# Nanobody design review: Protein APE_1980.1

The target was Protein APE_1980.1, from Thermoproteota.

Target sequence: MEEHPRAWIISVGNELLIGRTINTNAAWLGSRLTLLGFEVERVVTVPDRVEDIAEEVGRALGRARVVITTGGLGPTYDDVTLQGVAMALGRGLKLHPGALEMVRRFYSKRGLGLTEDRVKMAMLPDGAEPLENPVGAAPGAVVEARGSLVASLPGVPSEMEAMFEKALRPLLEEIAPPGAVVECGIAVVGVPESSLAPYIKEASRVSPRVYVKSHPQGSEIGKPLVRVRVLARASTLEEARAEALKALEKVRRGVEELGGSISEEDSC

Starting nanobody, numbered sequentially along the chain: QVQLQESGGGLVQAGGSLRLSCAASGSIVSKNVITWYRQAPGKQREWVATMLPSGQKNYASSVEGRFTLSRDNAKNTVYLQMNSLKPEDTAVYYCNLFDGDKEYWGQGTQVTVSS

This is the structural model for those sequences.
């Protein structure tokens, strides 16, 4: 099997752990990293504690090519993600002038000044570069260490997404593996996932370059709805599509044999 | 009204020292974020150093080890001690203060380092 560069997503927040907030950021990032050609190996949620953040970042260093944290970049005492990253790197925090200017501009445009707590958001691990936040106050941070690109993004989804697309994605594209990745799928009606499972397994064996997964969308009994998704990777977009369609054909045949129907289709 | 007045600039030979002062009126330097910037002719404004209310001091890498921030709360003044000066330190030096939601700048003081 071909080895792909690994990625870890470390989600910081007590709110995620106690279930008050759904971790939509991890899902969003996982999709984007996958389409860039990274293998998302771990999604880990940690509390707002320096030692827990440092432990998980430390476990990822040298193992994953990309380590992304989300959350914990704000101005309050429990925003400690960059302290945890710095601890994992064996470094201190240092005021970064580029980050300071980003924070200053954000508040100045809104008729607000700098306080010590607002300046805190510009304290980055020594050697890190800031990522501009097009939506909110808190800059992100990126640093290369021990073969890992470590990036810290804010926790608010609109801020995280904007920062990823404008600032982080270009950096990830420089280290992403060559080739193309496609994703396509079908929505299967009238076939329980358990009945479809042998055909999912057969489809997954079409090529080492495909990944096939089913997602039930309700009760398996009655009128089951199952979404089947195929991810394929190849040297060109045309080849990746061909491999994905080959796997999907195995699934379509199974749906027909089992008496089901296809209600939606996401083409490659 | 908040006013900032820089002083202490001048002409000095390379290797020399100067102490810049930023005296504030209408605001308390120990309660606010104070930053020194400099701007050489034809160049963009460059961050030099920041003093936080807690007393934490932060320096640009180009000046670290040579420049030292301090403050005298009785005189409501922040100082930038500049040692081992180099020709590339030649610039107008500006004091910047945030008091609550408002940003204030001094008029600047010229530092010229001859080779």
């Amino acid at each position: 099997m071909e080895e792909h560069p690994r990625a870890w997503i470390i989600s910081v927040g007590n709110e995620l752990l106690i279930g008050r907030t759904i971790n939509t950021n991890a899902a969003w990032l996982g999709s984007r990293l996958t389409l860039l050609g990274f293998e998302v190996e771990r999604v880990v949620t940690v509390p707002d504690r320096v030692e827990d953040i440092a432990e998980e970042v430390g476990r990822a260093l040298g193992r994953a090519r990309v380590v992304i944290t989300t959350g914990g970049l704000g101005p309050t005492y429990d925003d400690v993600t960059l302290q945890g990253v710095a601890m994992a790197l064996g470094r201190g925090l240092k005021l970064h002038p580029g980050a300071l200017e980003m924070v200053r501009r954000f508040y100045s445009k809104r008729g607000l000044g700098l306080t010590e707590d607002r300046v805190k958001m510009a304290m980055l691990p020594d050697g890190a570069e800031p990522l501009e936040n097009p939506v909110g106050a808190a800059p992100g941070a990126v640093v290369e260490a021990r073969g890992s690109l470590v990036a810290s993004l804010p926790g608010v989804p609109s801020e995280m997404e904007a920062m990823f697309e404008k600032a982080l994605r270009p950096l990830l594209e420089e280290i992403a593996p060559p080739g193309a990745v496609v994703e396509c799928g079908i929505a299967v009606v009238g076939v329980p996932e358990s009945s479809l499972a042998p055909y999912i397994k057969e489809a997954s064996r079409v090529s080492p370059r495909v990944y096939v997964k089913s997602h039930p969308q309700g009760s398996e009994i009655g009128k089951p709805l199952v979404r089947v998704r195929v991810l394929a990777r190849a040297s060109t977009l045309e080849e990746a599509r061909a491999e994905a369609l080959k796997a999907l054909e195995k699934v379509r045949r199974g749906v027909e044999e089992l008496g089901g129907s296809i209600s939606e289709e996401d083409s490659c | 009204q908040v006013q900032l007045q820089e002083s202490g600039g001048g002409l000095v030979q390379a290797g020399g020292s100067l102490r810049l002062s930023c005296a504030a009126s209408g605001s308390i330097v120990s309660k606010n974020v104070i930053t020194w910037y400099r701007q050489a002719p034809g160049k963009q404004r460059e961050w030099v150093a920041t003093m936080l209310p807690s007393g934490q001091k932060n320096y640009a890498s180009s000046v670290e080890g040579r420049f030292t921030l301090s403050r005298d709360n009785a005189k409501n003044t922040v100082y930038l001690q500049m040692n081992s000066l180099k020709p590339e330190d030649t610039a107008v030096y500006y004091c910047n203060l945030f008091d609550g939601d408002k940003e204030y700048w001094g008029q600047g003081t010229q530092v010229t380092v001859s080779s």

Every structure and outcome described here came from computation, and none was measured.

## 1. Q56E and N58L

The first design carried two substitutions in CDR2. In the starting binder, Q56 grazed target M123 and N58 rested against target L95. Upon Q56E and N58L, the complex was predicted to form about as readily as before, so the starting design remained the parent.

L58 reached both L95 and M123 on the target, but E56 put a negative charge near target E116, and binder T50 lost its packing against L95. Added hydrophobic contact may have offset these costs, although neither substitution was tried alone.

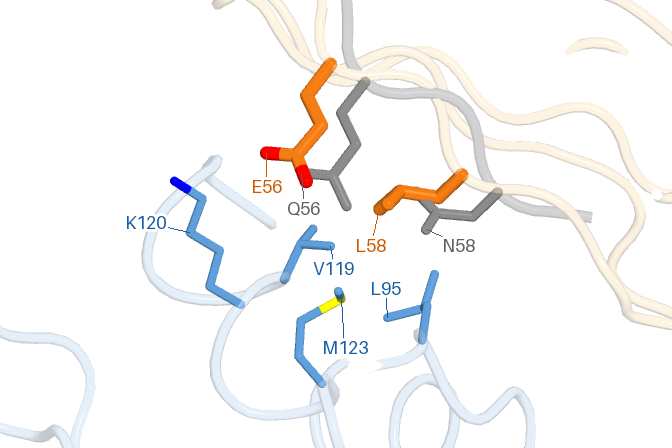
Q56E and N58L near target L95, V119, K120 and M123, with old side chains in gray, new ones in orange and target residues in blue. Throughout, dashed lines are the polar contacts of just the one model drawn; some don't hold up in repeat predictions, and the text doesn't count them.

## 2. S54Y and N58W

In the parent's CDR2, S54 hydrogen-bonded to target E116 through both its backbone and its side chain, while N58 lay against target L95. The binder bearing S54Y and N58W was predicted to stick to the target far worse than the parent, and was set aside.

No reliable binding arrangement emerged. Tyrosine holds its hydroxyl much farther from the backbone than serine does and probably could not reproduce the bonding to E116, though the bulky tryptophan may also have contributed.

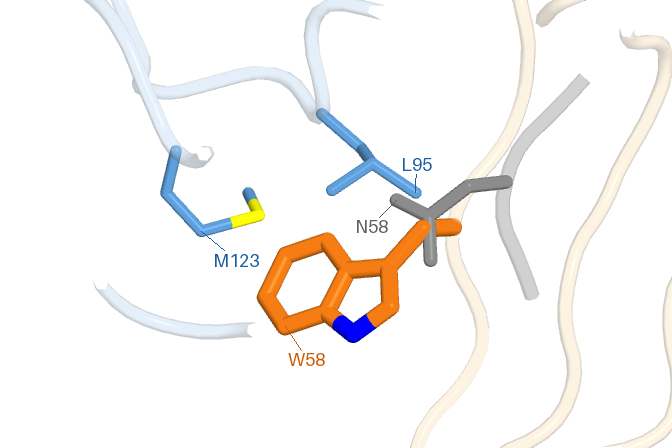
N58W beside target L95 and M123.

## 3. I34V

Binder I34, in CDR1, had no consistent contact with the target. With I34V introduced, the computed affinity rose, and this design became the parent.

V34 made no consistent contact either, but binder D101 now packed against target G111. Removing a methyl group may have subtly changed how the binder's loops were supported, but the contacts did not establish a cause.

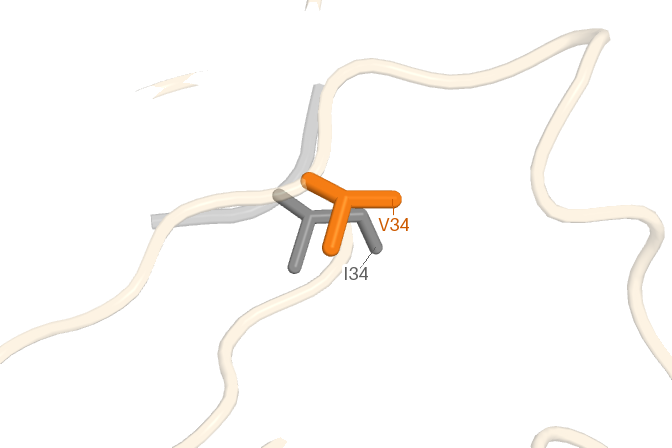
I34V, with no target residue close enough to be drawn.

## 4. E103P

Binder E103, in CDR3, formed a salt bridge with target R104. When E103P was put into the binder, predicted affinity fell sharply, and the parent was kept.

The binder could no longer be placed with confidence. Proline removes the charge and restricts the backbone, and either effect could have been costly with the rest of CDR3 as it stood in this parent.

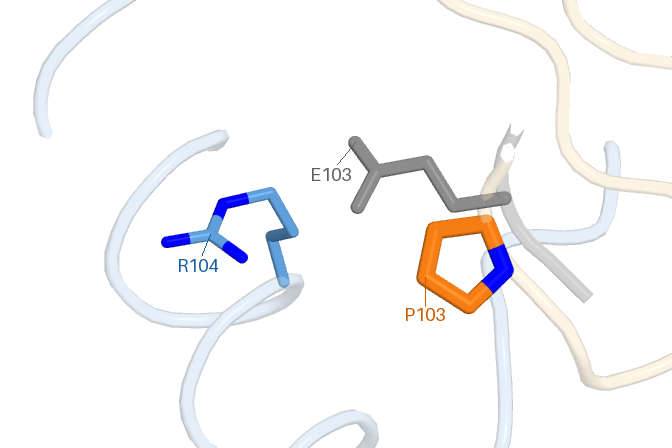
E103P beside target R104.

## 5. S54N

This design changed only binder S54, the CDR2 hydrogen-bond partner of target E116. The expectation from modelling was that S54N greatly weakened binding, so it was not carried forward.

The complex was too uncertain for contacts to be assigned. Asparagine can donate hydrogen bonds, but its amide is larger and differently oriented than a hydroxyl. This suggested that the site depended on serine's geometry as well as its polarity.

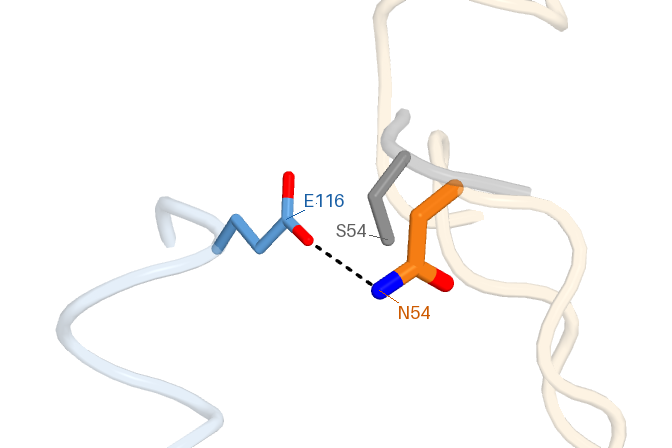
S54N beside target E116.

## 6. S54G

Here binder S54 became glycine, removing the side chain that bonded to target E116. The prediction for S54G was much weaker affinity, and the parent stayed in place.

No dependable pose was found. Glycine could in principle still offer the backbone hydrogen bond, so the missing hydroxyl or a more flexible loop was the likely problem. Excess bulk alone could not explain the sensitivity of this position.

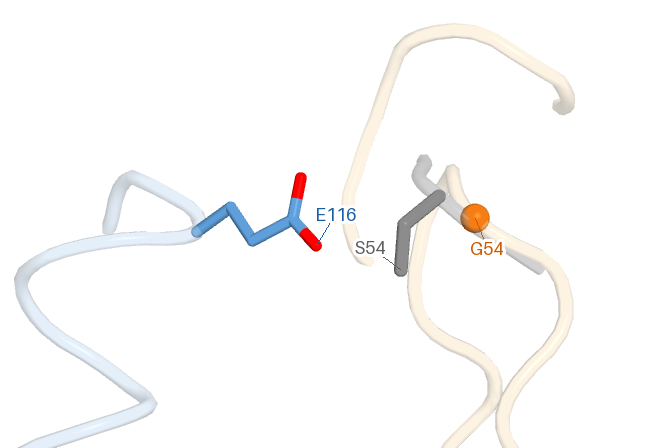
S54G beside target E116.

## 7. K102E and E103P

In the parent's CDR3, K102 had no lasting target contact and E103 paired with target R104. Upon K102E and E103P, the modelled complex formed far less readily, and the design was dropped.

The binder's position on the target was unresolved, as with E103P alone. An acid placed one residue earlier apparently did not compensate for that substitution, and the effect of K102E itself could not be separated out.

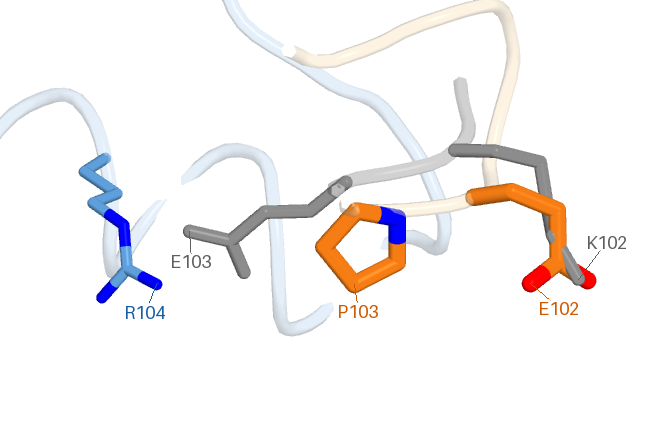
K102E and E103P near target R104, with the variant laid onto the parent's pose.

## 8. P53L and S54N

Both of these CDR2 residues engaged target E116, P53 by packing and S54 by hydrogen bonding. The binder bearing P53L and S54N was expected to stick far less well than the parent, which was retained.

There was no trustworthy interface to inspect. S54N had already produced a large predicted loss alone, so this design showed only that leucine at position 53 did not rescue it.

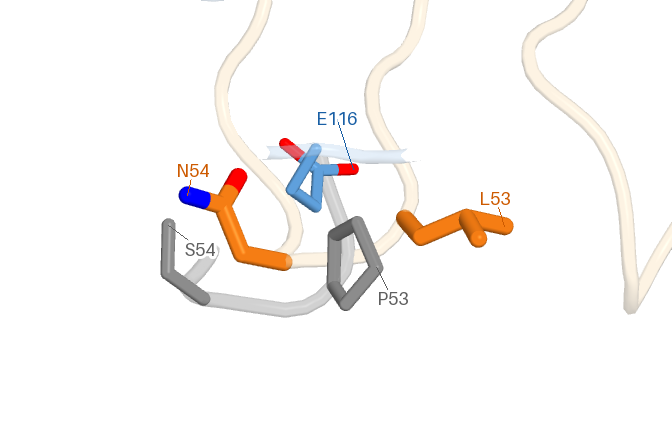
P53L and S54N beside target E116.

## 9. K57P

Binder K57 sat in CDR2 without a stable contact to the target. With K57P introduced, predicted affinity fell, and lysine was kept.

P57 did not engage the target either, so the contacts left the loss unexplained. Proline lacks a backbone amide hydrogen and may have disturbed the segment that presented binder N58 to target L95.

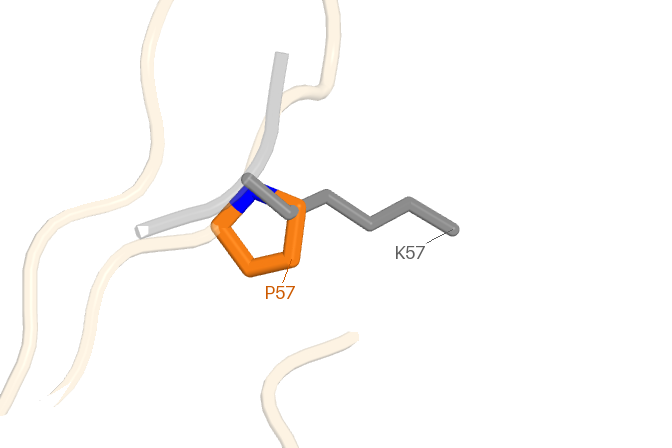
K57P, with no target residue near enough to be shown.

## 10. F98S and E103P

In CDR3, F98 lay against target R104, G113 and L114, while E103 held the salt bridge to R104. When F98S and E103P were put into the binder together, computed affinity rose. This design became the parent, with I34V still in place.

S98 packed against target L114 and hydrogen-bonded to its backbone, and P103 settled against target G113. Binder V33 gained contact with target L114, as did binder W47 with target L100. The salt bridge was gone, along with a hydrogen bond from binder S61 to target K94 and the packing of binder D101 on target G111.

This design differed from design 4 only by F98S, so the response to proline depended on position 98. The smaller serine may have let CDR3 fit against the target loop in a way that suited P103. F98S was not tried without the proline, so the gain over the parent belonged to the pair.

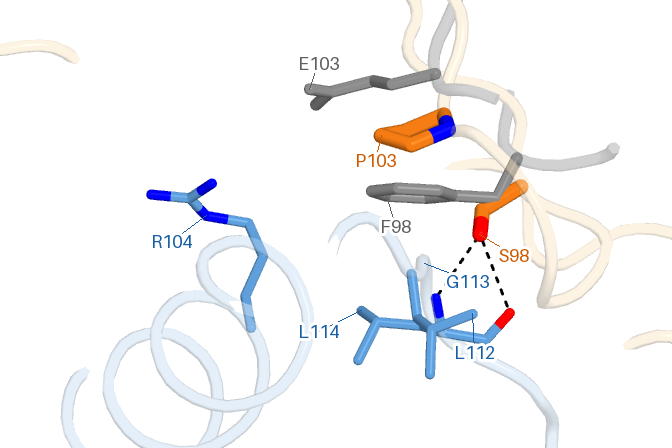
F98S and E103P near target R104, L112, G113 and L114.

## 11. T50Y and L52V

In the parent's CDR2, T50 only brushed target L95 and L100, whereas L52 packed against target E116 and V119. Modelling suggested that T50Y with L52V weakened binding severely, and neither was adopted.

No well-defined complex resulted. Tyrosine may have been too large for the available space, or valine too short to preserve leucine's contacts, and this design could not distinguish the two.

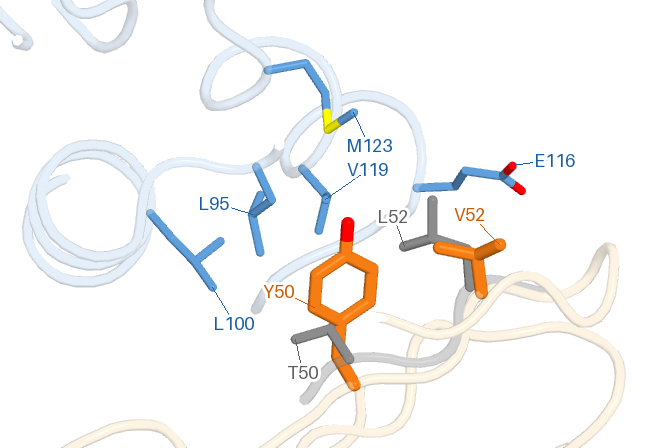
T50Y and L52V among target L95, L100, E116, V119 and M123.

## 12. K102E

Binder K102, in CDR3, still had no persistent target contact. K102E, now made on its own, improved predicted affinity and was carried into the new parent.

E102 made only glancing contact with target G111, L112 and G113, too little to explain the gain. The charge reversal may have suited a target surface bearing R104 and R118, although E102 formed no salt bridge. In design 7, any such benefit was probably masked by the combination of F98 and P103.

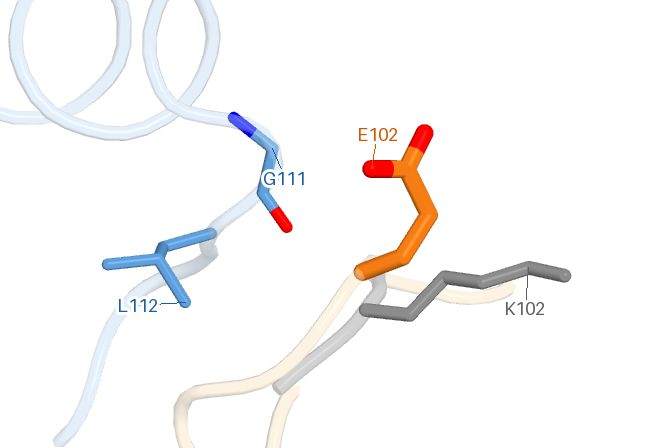
K102E beside target G111 and L112.

## 13. S98D and D101N

In CDR3, S98 touched target G113 and L114 and hydrogen-bonded to the L114 backbone, while D101 shared a backbone-to-backbone hydrogen bond with G113. Upon S98D and D101N, the complex was predicted to form about as readily, and the parent was unchanged.

D98 kept the serine's contacts and added a salt bridge to target R104. Binder Y37 also hydrogen-bonded to R104, binder R45 no longer sat close to that like charge, and binder T50 packed against target L95. However, N101 only skimmed target G111 to G113, without the backbone bond, and binder W47 lost its packing on target L100. These gains and losses plausibly cancelled.

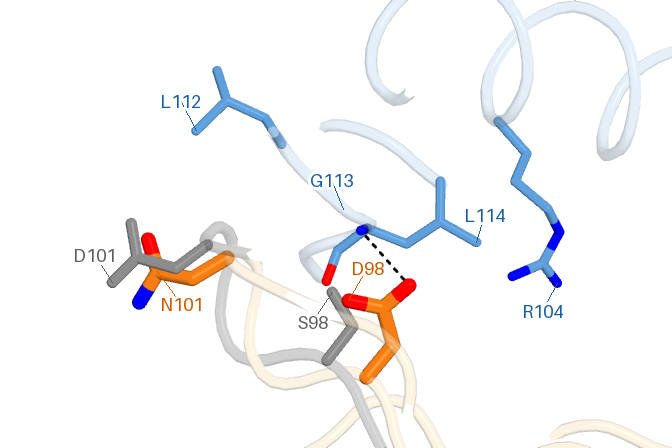
S98D and D101N near target R104, L112, G113 and L114.

## 14. L52H and S54W

In CDR2, L52 rested on target E116 and V119, and S54 hydrogen-bonded to E116. The binder bearing L52H and S54W was predicted to stick far worse than the parent, and was not kept.

Its placement on the target was uncertain. Losing serine was a likely cause, consistent with every other substitution at position 54, but replacing leucine with the more polar histidine could have added to the loss.

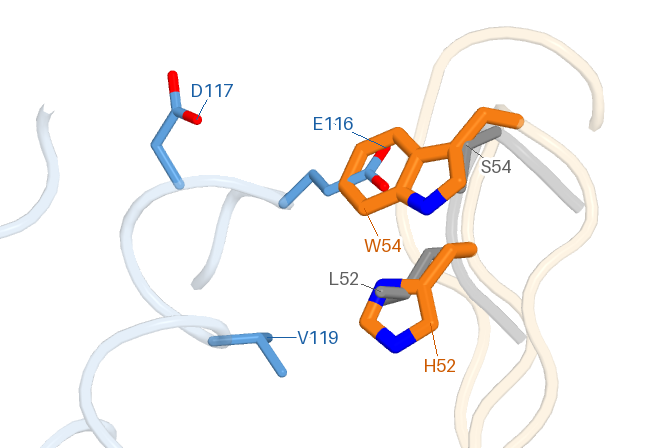
L52H and S54W near target E116, D117 and V119, with the variant laid onto the parent's pose.

## The final design and what this target wants

Design 12 was the best overall, carrying I34V, F98S, K102E and E103P. It was predicted to bind far better than the starting nanobody, and its interface was modelled with confidence.

Final sequence: QVQLQESGGGLVQAGGSLRLSCAASGSIVSKNVVTWYRQAPGKQREWVATMLPSGQKNYASSVEGRFTLSRDNAKNTVYLQMNSLKPEDTAVYYCNLSDGDEPYWGQGTQVTVSS

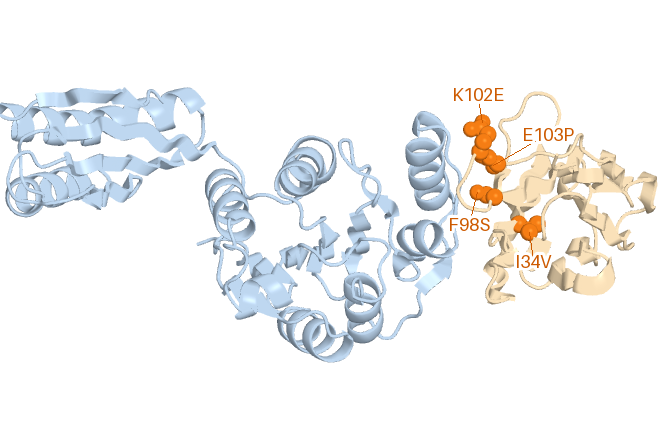
The whole final complex, with the target in pale blue, the binder in pale orange and side chains that differ from the start as orange spheres.

The predictions favored keeping the binder's CDR2 fitted around target E116, with serine at 54 for hydrogen bonding and nonpolar L52 and P53 for packing. Binder V33 covered target L114, T115 and V119, and N58 touched target L95. From the framework, aromatic W47 lay on target L95, P97 and L100, and acidic E64 paired with target K94. Positions 33, 47 and 64 were never varied, so their preferences remained untested.

In CDR3, the predictions favored a small polar residue at 98 together with proline at 103 and glutamate at 102. Much of this loop's contact ran through its backbone, with binder G100 bonding to target G113, L114 and R118, and binder D101 to G113. In that arrangement, a salt bridge to target R104 was dispensable. Away from direct contact, valine was preferred to isoleucine at binder position 34.

The predictions disfavored every tested replacement of binder S54, proline at 57, the T50Y and L52V pair, and proline at 103 while phenylalanine remained at 98.